The target was methylated-DNA--protein-cysteine methyltransferase from Rhodospirillales.

Target sequence: MNAPLARLTLNSPVGPLTLTAQDGAICAVRFAQSGPDNSDNPVLQEAAKQIFSYFARELKQFDLPLNLRGSDHNLAVWQEMLTIPYGETLTYGDIAQRIGSNPRAVGTACGANPIPLIVPCHRVIGKDGTLVGFSGGDGKKTKARLLDHEAPTLPLLAGL

Starting minibinder sequence: SNLTNDEVIQILAEEADALRKEVWAIEAEDNGSQEIIKKYEEAKVKLISAIARAKDFQANAKLDDDQEFRVRTIIRVLLAYLYKVNKRLAELYQ

Co-folded model of the target and the binder:
């Protein structure tokens, strides 16, 4: 028996974000306004704080309970995404090699990510720099904005 | 020679991929030795050179929107690895 869904919409530099939680865990993020808020939920309030801190460049790793559901393959891909550090990327081929899959199937799994941003599908790119497998917001443009947000800043030569 | 924009982007992408893997190989063997420092310094030079070439291409080529996204993404990857290398070198020189 599932608890009722809770929702909260945030403003962000990439547009409105709507978070969904159930049973004390985040189960979805959408890059859109989505219905009325019922925002008293504690995990949604904590997620909002972390998302604001992420866009302030003060938080680089989310620490939130997640409820990811999908095929064994999709879950394996999403777990690999969770290992990609802030400001870094992997290719679809990199992930495929790590989990014994293929780049096309990995790309499909990236596009099926129910919790983008927090599960960082924006950190997975094509070997030739293509931005595919991101269905949130304005697609390729939203992915590019998140990558630009995470891009390292000077000083790159500090300590040398 | 008269390479198309897509051909140049492919060359830049292949170079970025090779440099990423070079850095991973150095990290996997990183024991803090002088040999490892020399490998990081060599990778740093290559990364700086690749960034310069990619930025020069970005500034001088007539890129459509997709090509611009690809070049910017390649530069972002190279900068991320230059940052990793610089950070590790700073630790090793302490």
């Amino acid at each position: 028996m599932n608890a009722p869904l809770a929702r909260l919409t945030l403003n962000s530099p990439v547009g409105p974000l709507t978070l969904t939680a159930q049973d004390g865990a985040i189960c979805a993020v959408r890059f859109a306004q989505s219905g009325p808020d019922n925002s008293d939920n504690p995990v949604l309030q904590e997620a909002a704080k972390q998302i604001f801190s992420y866009f302030a460049r003060e938080l680089k790793q989310f620490d939130l309970p997640l409820n990811l559901r999908g095929s064994d393959h999709n879950l394996a891909v999403w777990q690999e995404m969770l290992t990609i550090p802030y400001g870094e990327t992997l290719t679809y081929g990199d992930i495929a090699q790590r989990i014994g899959s293929n780049p096309r199937a990995v790309g499909t799994a990236c596009g099926a990510n129910p919790i983008p941003l927090i599960v960082p599908c924006h950190r997975v790119i094509g070997k030739d720099g293509t931005l595919v497998g991101f269905s949130g917001g304005d697609g390729k443009k939203t992915k590019a904005r998140l990558l630009d947000h995470e891009a390292p800043t000077l000083p790159l030569l500090a300590g040398l | 020679s008269n390479l198309t924009n897509d051909e140049v982007i492919q060359i830049l992408a292949e170079e970025a991929d090779a440099l990423r893997k070079e850095v991973w190989a150095i990290e996997a063997e990183d024991n803090g030795s002088q040999e490892i420092i020399k490998k990081y310094e060599e990778a740093k030079v290559k990364l700086i050179s690749a960034i310069a070439r990619a930025k020069d291409f970005q500034a001088n080529a007539k890129l459509d929107d997709d090509q611009e996204f690809r070049v910017r993404t390649i530069i972002r990857v190279l900068l991320a690895y230059l940052y990793k290398v610089n950070k590790r070198l700073a630790e090793l020189y302490q």

All structures and binding effects described here were computed, and none was measured.

## Mutant 1: F69→Y

F69→Y, in helix 3 of the binder, was predicted to leave binding about the same as in the starting design. Phenylalanine lay against target K140 and K141, whereas tyrosine met K140 and A144. Binder R76 also lost its hydrogen bond to the backbone of target L147. The added hydroxyl apparently shifted contacts without a net benefit, and the mutation was not kept.

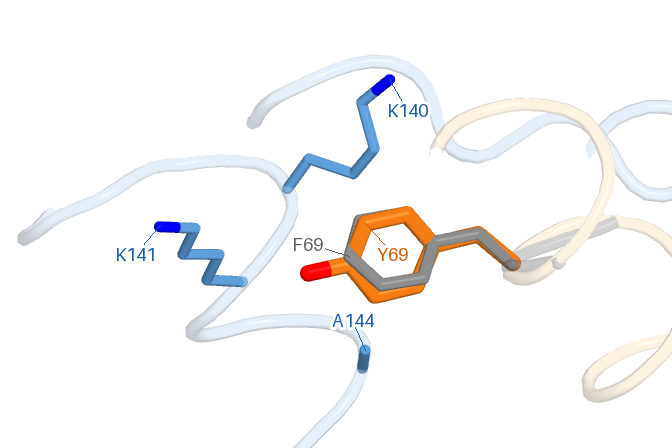
Binder F69→Y beside target K140, K141 and A144, with the old side chain in gray, the new one in orange and target residues in blue. Dashes in these pictures mark polar contacts in a single prediction; the text follows the consensus of the predictions, so the two can differ.

## Mutant 2: V77→F

V77→F, in helix 3, was predicted to weaken binding. Valine only grazed target T89 and I125, and the mutant could not be placed reliably on the target. The aromatic ring may have needed more room than the site offered. Valine was retained.

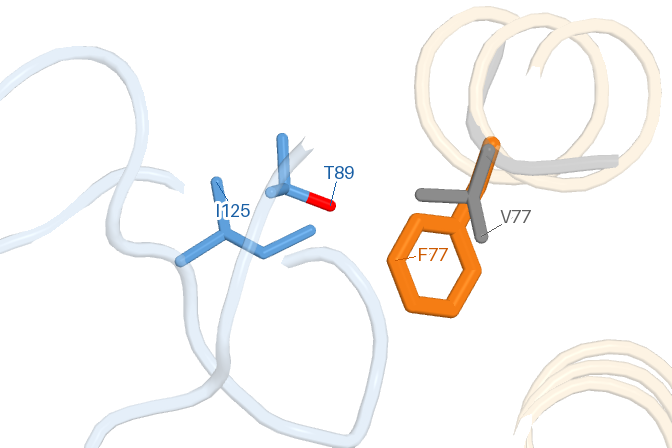
Binder V77→F near target T89 and I125.

## Mutant 3: R20→A

The helix 1 mutant R20→A underperformed in silico. Arginine had formed a salt bridge with target D94, which the short, neutral alanine could not supply, and no dependable binding arrangement emerged. This suggested that the charge pair helped to position helix 1. Arginine stayed.

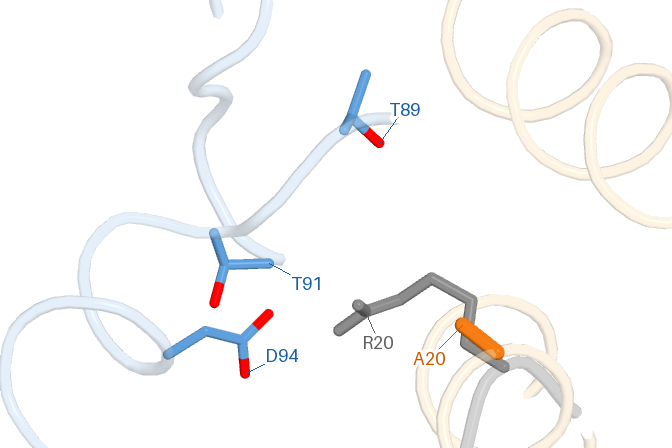
Binder R20→A with target T89, T91 and D94.

## Mutant 4: A13→H

A13→H, also in helix 1, was predicted to impair binding. The alanine methyl group rested against D128 in a target loop, but with histidine the placement of the binder became uncertain. The larger side chain probably crowded that loop, and it was dropped.

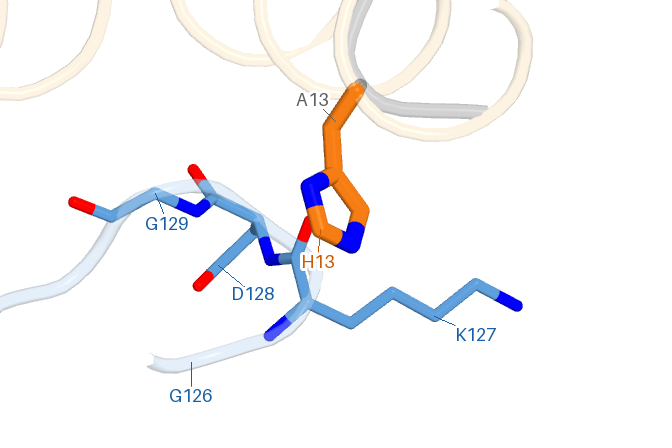
Binder A13→H, overlaid on the earlier design's pose, with target G126, K127, D128 and G129.

## Mutant 5: D66→L

With D66→L in helix 3, the design was predicted to bind more weakly. Aspartate had made a salt bridge with target K140, and the mutant yielded no well-defined complex. Leucine offered no charge to complement the lysine, a likely cause of the loss. Aspartate was kept.

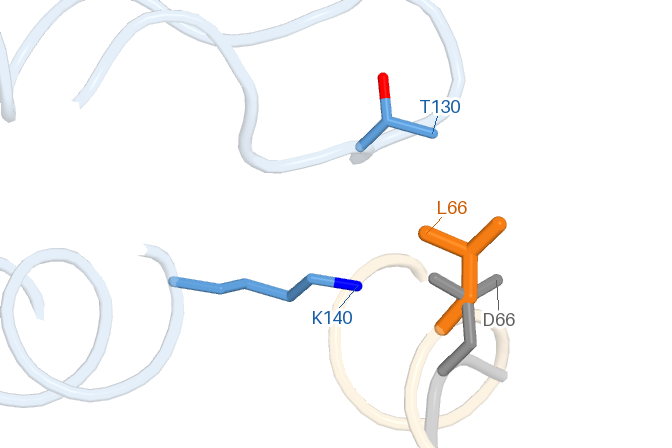
Binder D66→L, overlaid on the earlier design's pose, with target T130 and K140.

## Mutant 6: L79→I

L79→I, in helix 3, performed about as well as the starting design in silico. Leucine brushed target P152, while isoleucine settled against target L157. One nonpolar contact seemed to substitute for another, and the mutation was not carried forward.

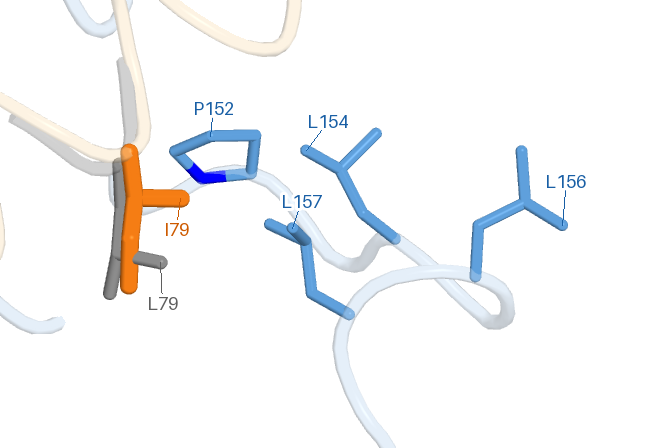
Binder L79→I near target P152, L154, L156 and L157.

## Mutant 7: Y81→Q

Y81→Q, in helix 3, was predicted to strengthen binding. Tyrosine had made only marginal contact with target E88 and T89, and glutamine had no persistent partner. Elsewhere, binder F69 lost contact with target K140, and binder R76 lost its hydrogen bond to the backbone of target L147. These contacts did not explain the gain. The mutant became the best design so far.

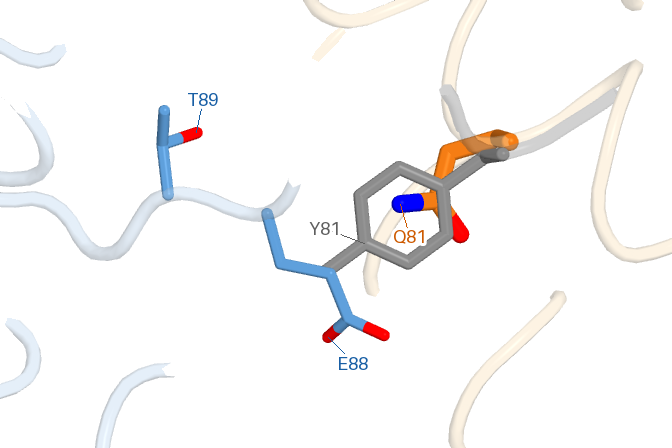
Binder Y81→Q beside target E88 and T89.

## Mutant 8: R70→I

Added to the Y81→Q design, R70→I in helix 3 was predicted to weaken binding. Both side chains lay along target G129 and T130, but only arginine donated a hydrogen bond to the backbone of target D128. Losing it apparently outweighed gains at binder R76, which hydrogen-bonded to the backbone of target A144 and pressed against target D148. Arginine was retained.

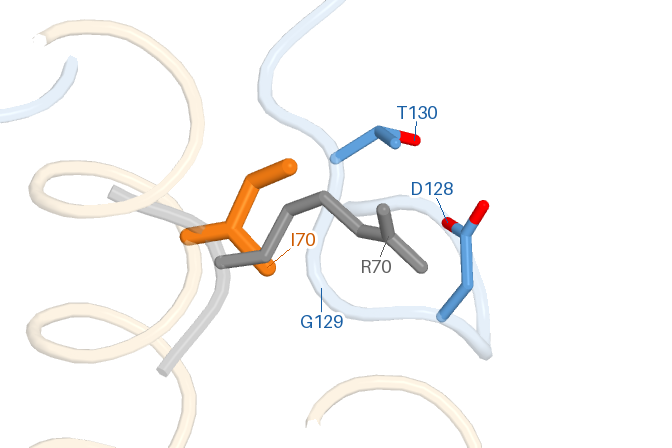
Binder R70→I with target D128, G129 and T130.

## Mutant 9: F69→M

F69→M, in helix 3, was predicted to improve binding. In the best design so far, phenylalanine contacted target L131 and A144. Methionine met target L131 and K140, and binder T73 also reached L131. Its flexible, nonpolar chain may have fitted this surface better than the rigid ring of either phenylalanine or tyrosine. The mutation was carried forward with Y81→Q.

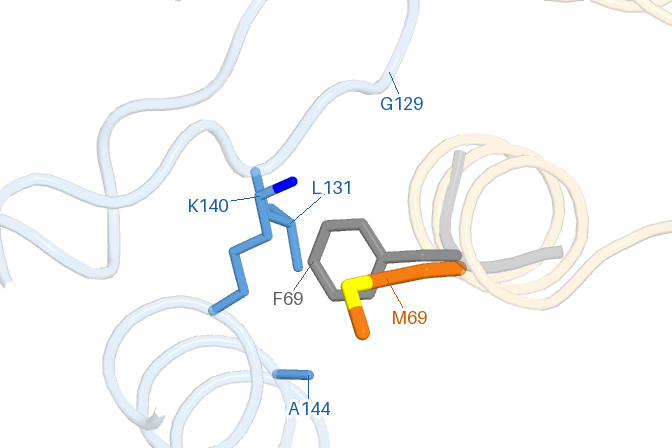
Binder F69→M among target G129, L131, K140 and A144.

## Mutant 10: Y83→W

Predicted binding was essentially unchanged by Y83→W in helix 3. Tyrosine leaned on target P152, whereas tryptophan contacted target L156, and binder T73 lost its contact with target L131. The larger ring appeared merely to exchange nonpolar partners and was not adopted.

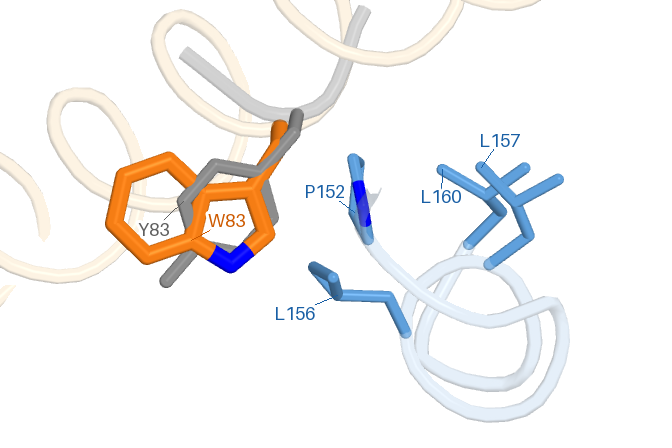
Binder Y83→W near target P152, L156, L157 and L160.

## Mutant 11: R76→K

The helix 3 mutant R76→K underperformed the best design so far in silico. Lysine preserved the contact with target L147 and the salt bridge with D148, while adding packing against D148 and a hydrogen bond to the backbone of target A144. Binder L82 reached target L160, but binder T73 lost target L131. The contacts gave no clear explanation, although the result suggested that positive charge alone was not enough here. Arginine stayed.

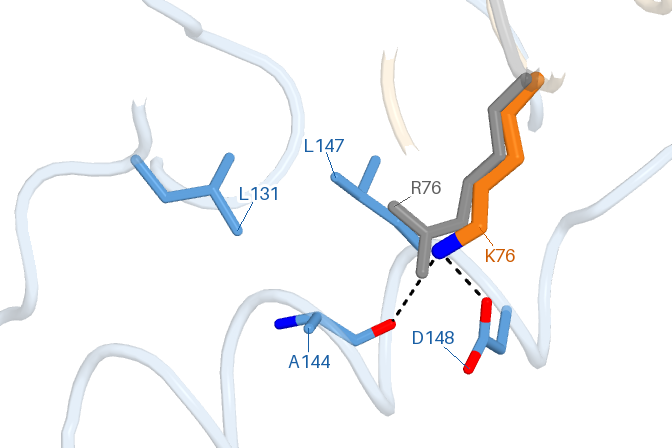
Binder R76→K with target L131, A144, L147 and D148.

## Mutant 12: A13→G

With A13→G in helix 1, the design was predicted to bind much more tightly. Alanine had rested against target D128, whereas glycine only skimmed K127 and D128. Binder K21 gained a salt bridge with target D94, binder I74 met target D128, and binder Q81 hydrogen-bonded to target E88. Binder W24 and T73 lost contacts with target D94 and L131, respectively.

Removing the methyl group may have let the binder settle more favorably against the target loop, consistent with the poorer result for histidine. A13→G joined F69→M and Y81→Q in the best design so far.

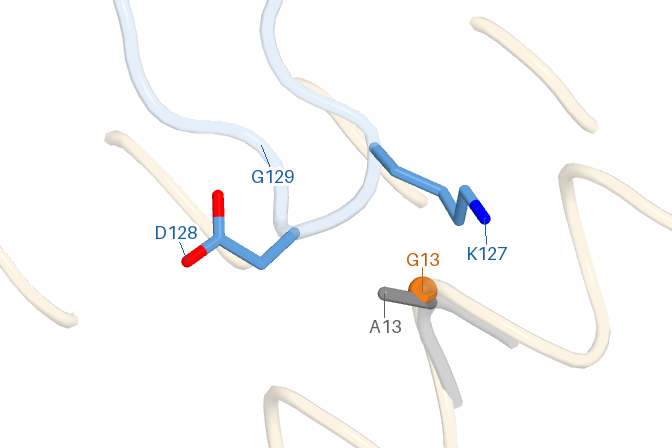
Binder A13→G beside target K127, D128 and G129.

## Mutant 13: T73→W

T73→W, in helix 3, was predicted to impair binding. Threonine sat against target I125 and G129, while tryptophan kept G129 and extended to L131, A144, L147 and D148. Binder R76 gained hydrogen bonds to the target backbone at G87 and L147, and binder V77 met target I125. However, binder D66 lost its salt bridge with target K140, and binder M69 parted from K140 and K141. The bulky ring probably displaced that stretch of helix 3, at a cost that the new contacts did not repay. Threonine was kept.

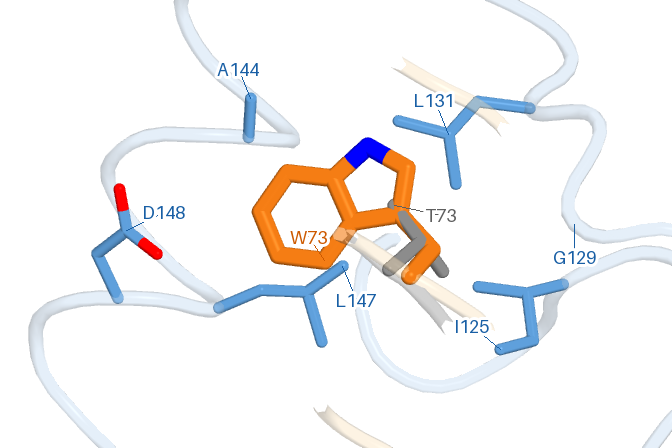
Binder T73→W among target I125, G129, L131, A144, L147 and D148.

## Mutant 14: I75→L

I75→L, in helix 3, was predicted to have little effect on binding. Neither side chain maintained contact with the target, which plausibly explained why this conservative exchange was tolerated. It was not carried forward.

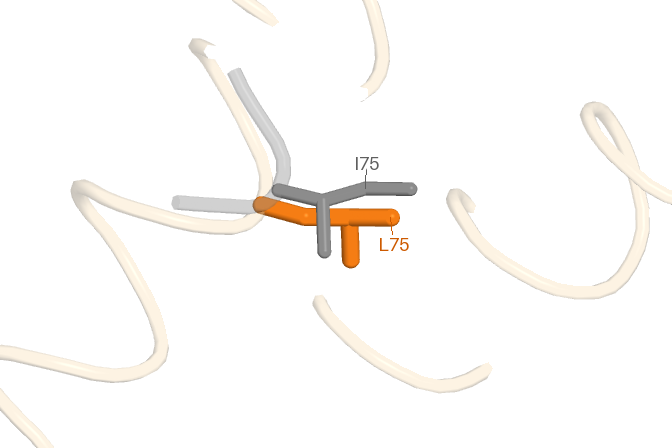
Binder I75→L, with no target residue near enough to be drawn.

## Mutant 15: V77→Y

V77→Y, in helix 3, was predicted to weaken binding greatly. Valine lightly touched target T89 and I125, whereas tyrosine made fuller contact with I125, and binder W24 regained contact with target D94. However, the salt bridge from binder K21 to D94 disappeared, as did the hydrogen bond from binder Q81 to target E88 and the packing of binder K84 against E88. As with phenylalanine, the ring was probably too large and disturbed the surrounding interface. Valine was retained.

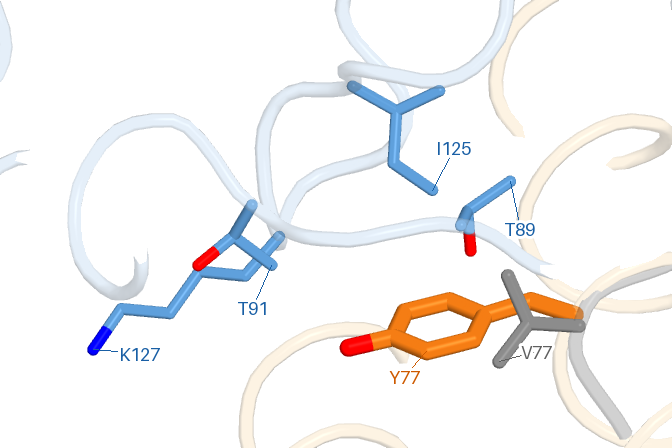
Binder V77→Y near target T89, T91, I125 and K127.

## Final design

The best design overall carried A13→G, F69→M and Y81→Q. It was predicted to bind much more tightly than the starting design, and its interface was modelled with confidence.

Final sequence: SNLTNDEVIQILGEEADALRKEVWAIEAEDNGSQEIIKKYEEAKVKLISAIARAKDFQANAKLDDDQEMRVRTIIRVLLAQLYKVNKRLAELYQ

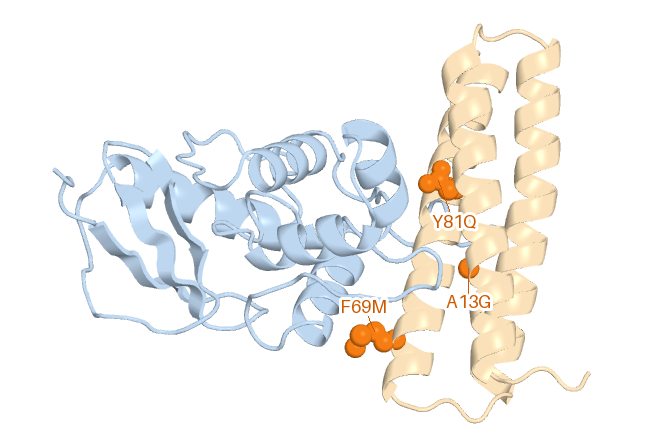
The whole final complex, with the target in pale blue, the binder in pale orange and the mutated positions 13, 69 and 81 as orange spheres.

## What the predictions favored

The predictions favored charged binder residues that complemented the target: R20 opposite target D94, D66 opposite K140, R70 at D128 and R76 opposite D148. Nonpolar replacements at positions 20, 66 and 70 underperformed, as did lysine at 76. Binder K21, R72 and K84 also formed salt bridges in the final model, with target D94, D148 and E88 respectively, but were never varied.

Nonpolar contacts came from a flexible methionine at binder position 69, against target L131, K140, K141 and A144, and from binder W24 on target L90, binder L82 on target L157 and L160, and binder Y83 on target P152. Glutamine was preferred to tyrosine at binder position 81, while conservative exchanges at 75, 79 and 83 made little difference.

Near the target loop from I125 to L131, the predictions favored small binder residues: glycine at 13, threonine at 73 and valine at 77. The changes to avoid were removing the tested charge partners and placing bulky rings at these three positions, where they were predicted to weaken binding even when they added contacts.